# A nanobody against a Paracoccus superoxide dismutase domain protein

The starting design was a nanobody (VHH) set against the strands and adjoining loops of a Paracoccus protein containing a copper/zinc superoxide dismutase domain. Nothing was tested at the bench: the structures and all effects on binding were predictions from a model.

Target: MMTRVKTATLLAILAAGPVMAAETTSLSADLADGQDNARGTVEATETPSGMMHVKIQLMDVPQGIYGAHLHETGLCEGPDFKSAGGHLAQDGEDHGVLSENGPHIGDMPNVHVPENGAIIVEYFIPELGADLISDDDGTAFMLHAQADDLTSQPSGDAGDRMLCGVLAEAS

Starting nanobody: QVQLVESGGGLVQAGGSLRLSCAASGFTSSIPIMAWYRQAPGKEREWVAAIYVSFDRTKYADSVKGRFTISRDNAKNTVYLQMNSLKPEDTAVYYCYVLDNGEYWGQGTQVTVSA

Folding the sequences together gives this model.
Amino acid sequence: MMTRVKTATLLAILAAGPVMAAETTSLSADLADGQDNARGTVEATETPSGMMHVKIQLMDVPQGIYGAHLHETGLCEGPDFKSAGGHLAQDGEDHGVLSENGPHIGDMPNVHVPENGAIIVEYFIPELGADLISDDDGTAFMLHAQADDLTSQPSGDAGDRMLCGVLAEAS
Amino acid sequence: QVQLVESGGGLVQAGGSLRLSCAASGFTSSIPIMAWYRQAPGKEREWVAAIYVSFDRTKYADSVKGRFTISRDNAKNTVYLQMNSLKPEDTAVYYCYVLDNGEYWGQGTQVTVSA
């Protein structure tokens, strides 16, 4: 007497859950001078390519050429902005694209402000992410009073800190 | 392209108040700055107040702190400048300004504060 074993094949229906859209993280800074006058904005937006899209808009800035850097501390205490600390850098990086071991991850090209005092500049920074900008100490954008010479250590001889803004997620 | 329409200028006695309005449209960025500038006769144009849309943060020139308030109405894309305790030295043409992928200026509205 052989007992018939019925093999029940259980079809597991895997319902695909909703696909969550990838959020693009965007960080913004209100730019002000040492007297807290409004001078522009910075927006840093993560992109699908893994580069950071940085957009700087300046208003009412005197004509000139100015060094631009990310600083390692998200504090903009005027008038001298020393609270922002040094340049944002990874281990072993030297200042400037003309340095053999450069640039710092936070180094940017000089900003050329025209006679009317306004400009828009956009950059793509490889390997910069929102997690590096929003780390324990935060990050500040800095515009310096003089041009970055792209090689002098530690800061490209860019002079005093002229404009500052803390990069943070906007509400 | 940003479009700006200003209103609210006029003549007022010292100590009085005025409210300027600037209706704005056509923004293309998520982080515009909306601001007021002024220019007195024979003087350079000067910044008065700004509102940063990203953080809804306001900033003021020292000469107007405590007397002027900038605000906005998101539903109407309108910026206001409430000017209280007006002084004769506040007499100027007031310009609405927007920074939104470029600079945009209003036509200006005259404010006159009589002694």
């Amino acid at each position: 007497m052989m007992t018939r074993v019925k093999t029940a094949t259980l079809l597991a229906i895997l319902a695909a859950g909703p696909v969550m859209a990838a959020e693009t993280t965007s960080l913004s800074a209100d730019l002000a001078d040492g007297q807290d006058n409004a001078r522009g904005t910075v927006e840093a937006t993560e992109t699908p390519s893994g580069m950071m899209h940085v957009k700087i808009q300046l208003m009412d800035v005197p004509q000139g050429i100015y060094g631009a850097h990310l600083h390692e501390t998200g504090l903009c205490e005027g008038p001298d902005f020393k609270s922002a600390g040094g340049h944002l850098a990874q281990d072993g990086e030297d200042h400037g694209v003309l340095s053999e071991n450069g640039p710092h991850i936070g180094d940017m090209p000089n900003v050329h402000v025209p006679e009317n005092g306004a400009i828009i500049v956009e950059y793509f920074i490889p390997e910069l992410g929102a997690d590096l900008i929003s780390d324990d100490d935060g990050t500040a954008f800095m515009l310096h009073a003089q041009a970055d010479d792209l090689t002098s250590q530690p800061s490209g001889d860019a002079g005093d800190r002229m404009l500052c803004g803390v990069l943070a997620e906007a509400s | 392209q940003v479009q700006l329409v200003e209103s609210g200028g006029g003549l007022v006695q010292a100590g009085g108040s005025l409210r300027l309005s600037c209706a704005a449209s056509g923004f293309t960025s998520s982080i515009p700055i909306m601001a007021w500038y002024r220019q007195a006769p024979g003087k350079e144009r000067e910044w008065v107040a700004a509102i940063y849309v990203s953080f809804d943060r306001t900033k003021y020139a020292d000469s107007v702190k405590g007397r002027f308030t900038i605000s906005r109405d998101n539903a109407k894309n309108t910026v206001y400048l409430q000017m209280n305790s007006l002084k004769p030295e506040d007499t100027a043409v007031y310009y609405c300004y927007v920074l939104d992928n470029g600079e945009y200026w209003g036509q200006g509205t005259q404010v006159t504060v009589s002694a």

Residues are numbered sequentially along each chain, not by an antibody scheme, and substitutions always refer to the nanobody.

CDR2 lay over an acidic patch, with R57 and K59 forming salt bridges to target D30 and D36, and Y52 and F55 packed nearby. I33, Y37, Y97 and L99 gathered around target M59. Framework W47 rested on target N37 and A38, while N101 in CDR3 reached target K55 and Q57. Each mutant was made from, and compared with, the baseline, meaning the best design up to that point.

## CDR1 and the tip of CDR2

The first mutant, I31→V with I33→F, was strongly disfavored by the calculation. I31 had rested on target E43, and I33 on target G40, T41 and M59. The mutant could not be placed reliably, so there were no new contacts to interpret. A phenyl ring may have been too bulky at 33, but its effect could not be separated from that of shortening 31.

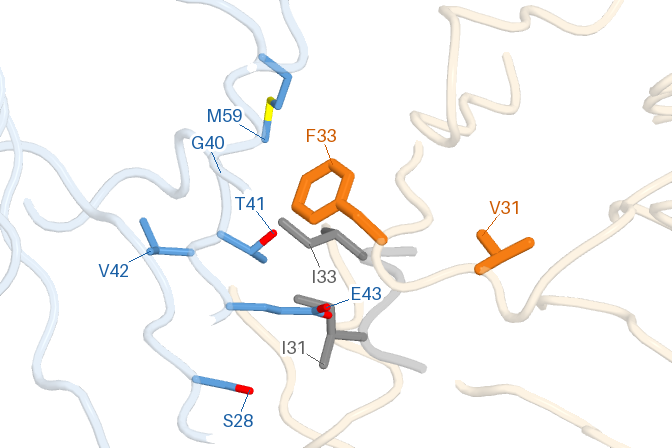
I31→V and I33→F near target G40, T41, E43 and M59, with old side chains gray, new ones orange and target residues blue. These views use one predicted model apiece and draw its polar contacts as dashes; the discussion ignores those that don't recur across predictions.

F55→S was predicted to improve binding. The phenylalanine had spread across target S28, D30 and A168 to A170, and the serine gave up that packing for a hydrogen bond to D30. K59 also lost touch with target A32. A small hydroxyl probably suited this polar, acidic spot better than a hydrophobic ring did. This mutant became the baseline.

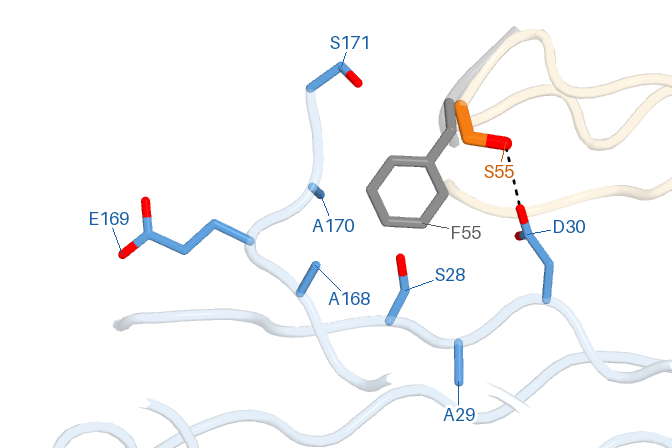
F55→S beside target S28, D30 and A168 to S171.

Combining I31→D with Y97→R gave a design far inferior by the score. In the baseline, I31 packed on target T41 and E43. The aspartate kept only T41 and brought its negative charge close to target D30. R97 still lay against target M59, as the tyrosine had, and added a salt bridge to D60, but Y37 came away from M59 and E103 from target A118. Charge repulsion was a plausible cost, though either substitution could have contributed.

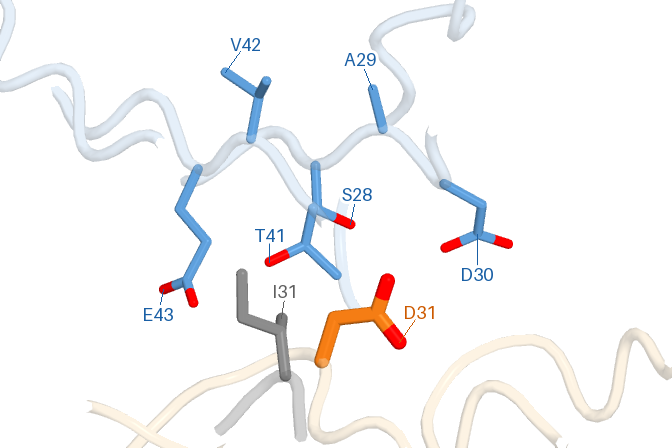
I31→D among target D30, T41 and E43.

## CDR2 and CDR3 across the strands

The calculation disfavored K59→N together with E103→N. Asparagine 59 hydrogen-bonded to the side chain and backbone of target D36, replacing the lysine's salt bridge and packing, while N103 only grazed target A118. R57 switched its salt bridge from target D30 to D36, and W47 left target A38. With a single positive side chain now serving both aspartates, the acidic patch may have been less well matched.

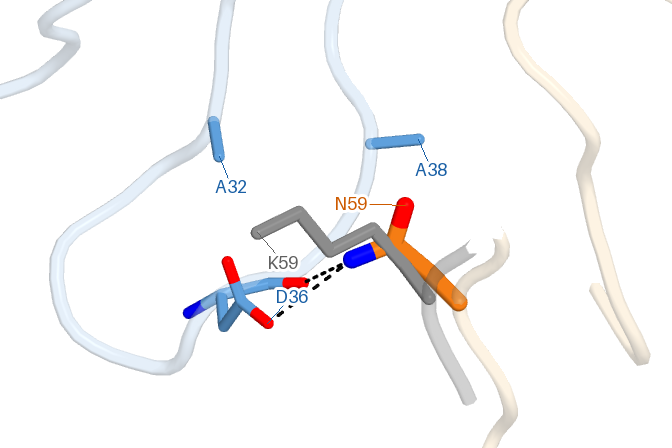
K59→N near target A32, D36 and A38.

L99→F was predicted to impair binding. Leucine had packed on target Q57 and M59, and the ring extended this to L58, A118 and I120. Across the interface, S54 gained a hydrogen bond to target S28 and K59 regained A32, while CDR1 loosened: S30 lost a hydrogen bond to target E43, and I31 left T41 and E43. The local contacts did not explain the result, and covering more surface was evidently not enough.

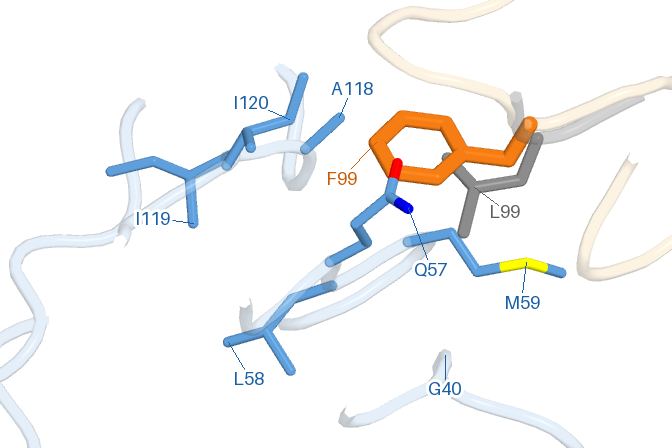
L99→F against target Q57, L58, M59, A118 and I120.

A large predicted loss of binding followed A50→P with Y52→W. Proline packed on target A38, which alanine had hardly reached. Tryptophan kept the tyrosine's contacts with target D30 and A38 but lost T41, and its hydrogen bond went to the backbone of G40 instead of L31. K59 lost its salt bridge to target D36 as R57 gained one, and Y37 and W47 both shed packing. The larger ring could have displaced its neighbors, or proline, which lacks a backbone NH, could have disturbed the nanobody's strand.

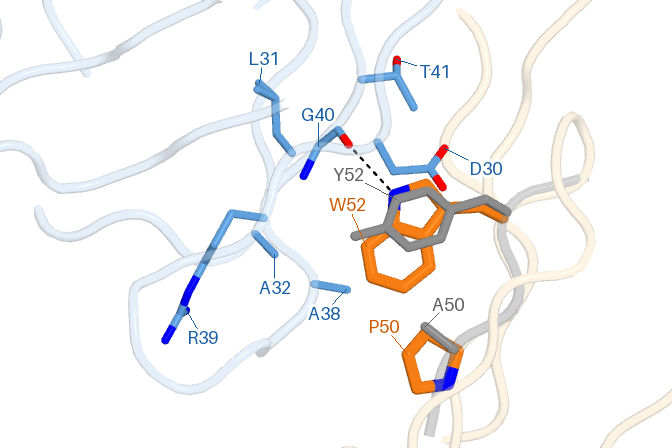
A50→P and Y52→W over target D30, L31, A38, G40 and T41.

The mutant carrying Y52→F and Y97→R was inferior by the score. F52 preserved the packing on target D30, A38 and T41, but without a hydroxyl it could not bond to the L31 backbone. R97 again packed on target M59 and paired with D60. S54 gained hydrogen bonds to target S28 and S171, and the CDR1 contacts of S30 and I31 lapsed. The missing hydroxyl was a reasonable suspect, although the arginine might equally have been responsible.

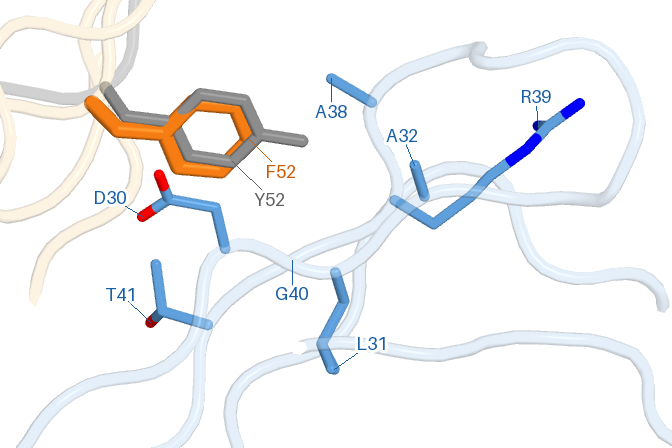
Y52→F beside target D30, L31, A38 and T41.

I33→L paired with R57→F was also disfavored by the calculation. Leucine met the same target residues as isoleucine, G40, T41 and M59, whereas F57 merely brushed target D30, where arginine had formed a salt bridge. S30 and I31 again let go. Loss of the charge pair seemed the likelier cause, but neither substitution was tested alone.

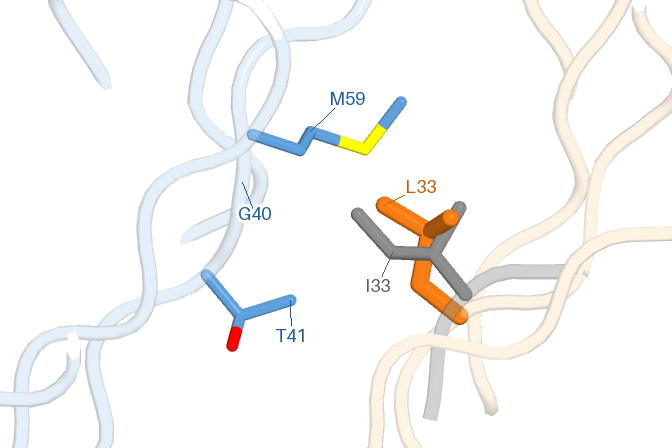
I33→L against target G40, T41 and M59.

## The M59 patch and the acidic side of the site

On its own, Y97→N was predicted to impair binding severely. Tyrosine had packed against target M59, and the short amide scarcely reached it. S54 picked up target S28, while S30 and I31 lost their contacts. Methionine's flexible thioether packs well against aromatic rings, and asparagine probably left it poorly covered.

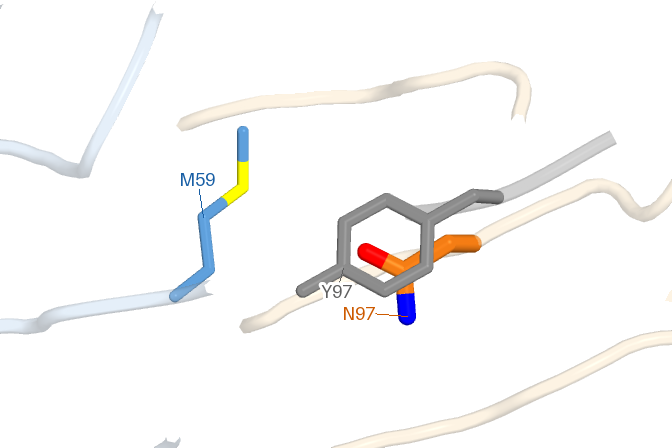
Y97→N next to target M59.

R57→P with K59→Q came out far inferior by the score. These substitutions removed the positive charges that had paired with target D30 and D36, and no dependable binding geometry emerged. Lost charge complementarity was one possible reason, and a CDR2 backbone constrained by proline was another.

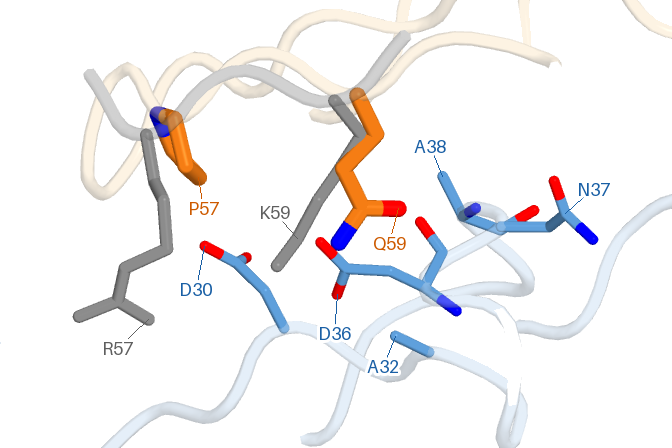
R57→P and K59→Q near target D30, D36 and A38.

The calculation disfavored S54→Y. Serine had made only glancing contact with target S28, D30 and S171. Tyrosine packed on target S28 and A170 and hydrogen-bonded to the A170 backbone, with no losses elsewhere. These additions did not account for the outcome, though a large ring may have been awkward to accommodate at the loop tip.

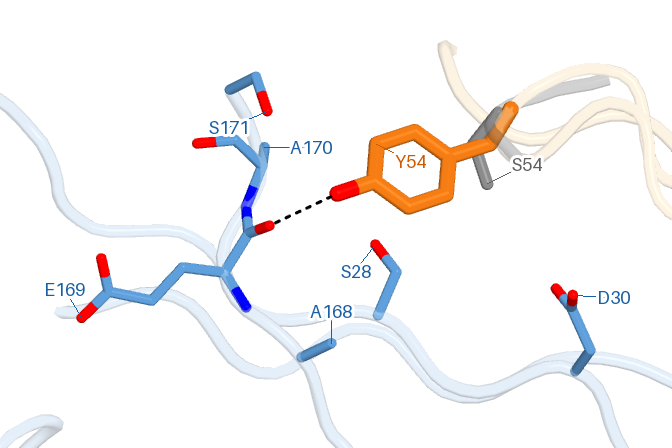
S54→Y near target S28, D30, A170 and S171.

For Y97→V, the predicted impairment of binding was large. Valine made no persistent contact with the target, so the tyrosine's packing on target M59 was gone, and the S30 and I31 contacts went too. Read alongside asparagine, this suggested that position 97 needed reach, and that hydrophobicity alone could not stand in for it.

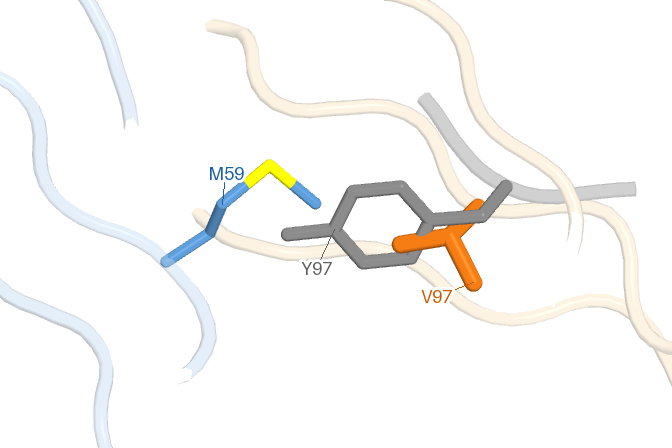
Y97→V beside target M59.

S54→F proved inferior by the score. Like the serine, the phenyl ring only skimmed the surface, here at target S28, E43 and S171. Both aromatics had now fared worse than serine, whether or not they packed, which pointed to a preference for a small residue at this position.

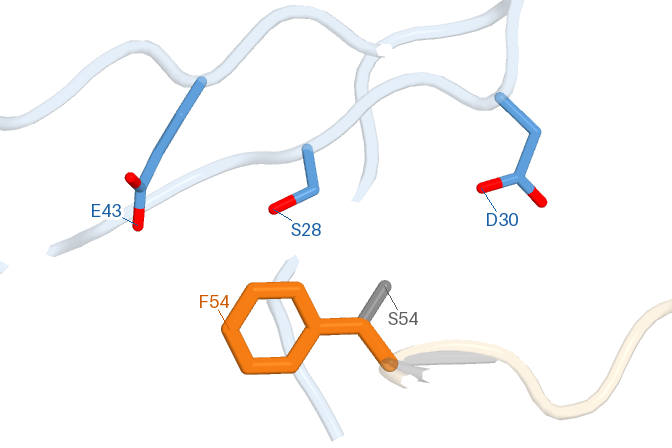
S54→F near target S28, D30 and E43.

Y97→P was heavily disfavored by the calculation. Proline held no lasting target contact where tyrosine had covered target M59, and S30 and I31 disengaged once more. It may also have strained the base of CDR3, but short reach was the explanation it shared with valine and asparagine.

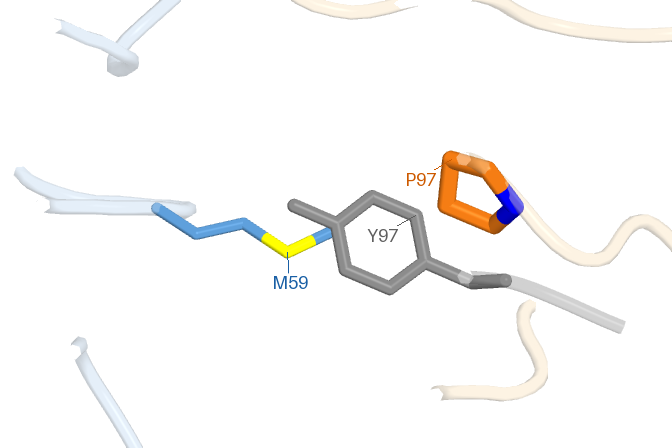
Y97→P near target M59.

## The CDR3 turn and the D36 loop

Swapping two neighbors, D100→N and N101→D, was predicted to improve binding. Position 100 only brushed target Q57, before and after. At 101, the hydrogen bond to target K55 became a salt bridge, and the backbone hydrogen bond to Q57 survived. P32 gained packing on target T41, K59 on A32 and L99 on L58.

The swap left the net charge unchanged but moved the carboxylate to where a lysine could meet it, which was the likely benefit, although the two substitutions were not separated. The S30 and I31 contacts vanished here as well, so their loss was a weak explanation for the earlier setbacks. Both substitutions were carried into the new baseline.

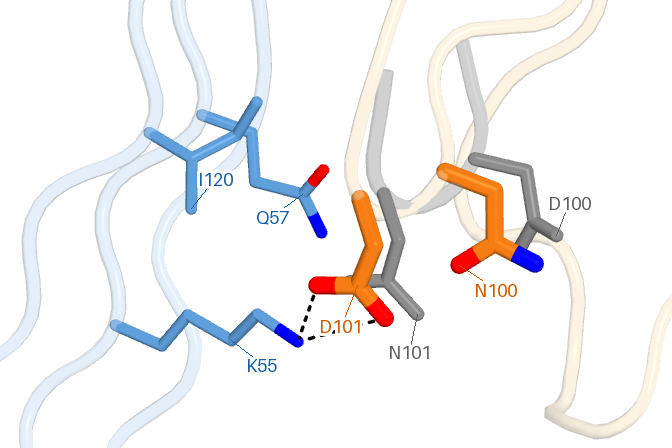
D100→N and N101→D near target K55, Q57 and I120.

Against that baseline, Y97→N with G102→D was far inferior by the score. N97 again fell short of packing on target M59, and Y37 lost that contact too. G102 had lightly touched target Q57 and I120, and the aspartate grazed only I120. K59 gained packing on target A38 and L99 on I120. Y97→N had already been very costly alone, so little could be concluded about G102→D.

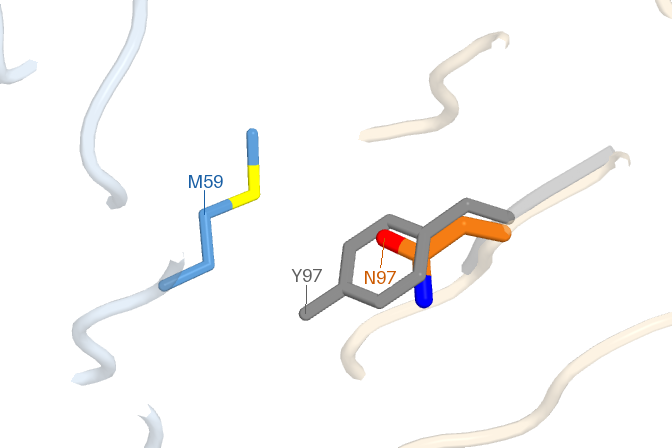
Y97→N alongside target M59.

K59→W was predicted to impair binding sharply. The indole packed on target A32 and D36 as lysine had, but could not form the salt bridge. Y52 gained contact with target G40, both it and I33 lost T41, and Y37 lost M59. Every replacement tried at 59 had removed the charge and appeared in an inferior mutant, suggesting that packing could not substitute for a cation opposite target D36.

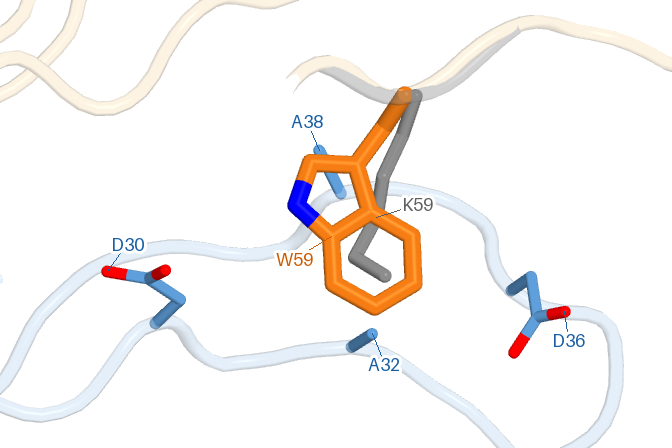
K59→W near target A32, D36 and A38.

## The final interface

The best design carried F55→S, D100→N and N101→D. It was far superior to the start by the score, and its interface was modelled with confidence.

Final nanobody: QVQLVESGGGLVQAGGSLRLSCAASGFTSSIPIMAWYRQAPGKEREWVAAIYVSSDRTKYADSVKGRFTISRDNAKNTVYLQMNSLKPEDTAVYYCYVLNDGEYWGQGTQVTVSA

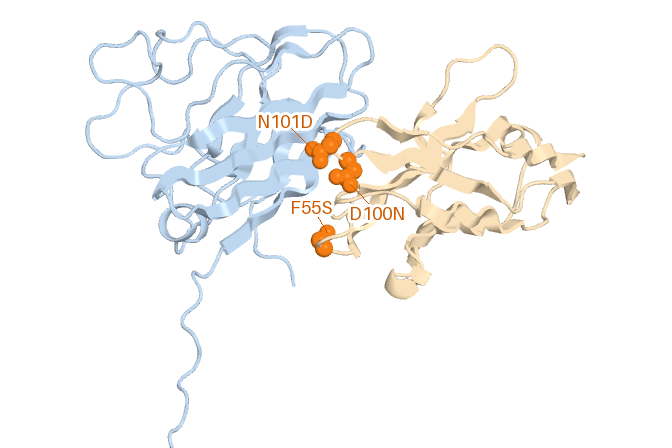
The final complex, with the target pale blue, the nanobody pale orange and the side chains that differ from the start as orange spheres.

The predictions favored a hydrophobic patch around target M59, built from I33, Y37, L99 and especially Y97, with Y37 also hydrogen-bonding to target D60. Nearby, W47 covered target N37 and A38, and Y52 combined ring packing with a hydrogen bond to the target L31 backbone. Around these, the calculation preferred matched charges: R57 opposite target D30, K59 opposite D36 and D101 opposite K55. At the CDR2 tip it favored the small hydroxyls of S54 and S55, bonded to target S28 and D30.

The clearest things to avoid, by these predictions, were short side chains at 97, aromatic rings at 54 and 55, phenylalanine at 99 and loss of the charge at 59. An acid at 31, proline at 50 or 57 and replacements for Y52 were also suspect, though they were seen only in combination with other substitutions.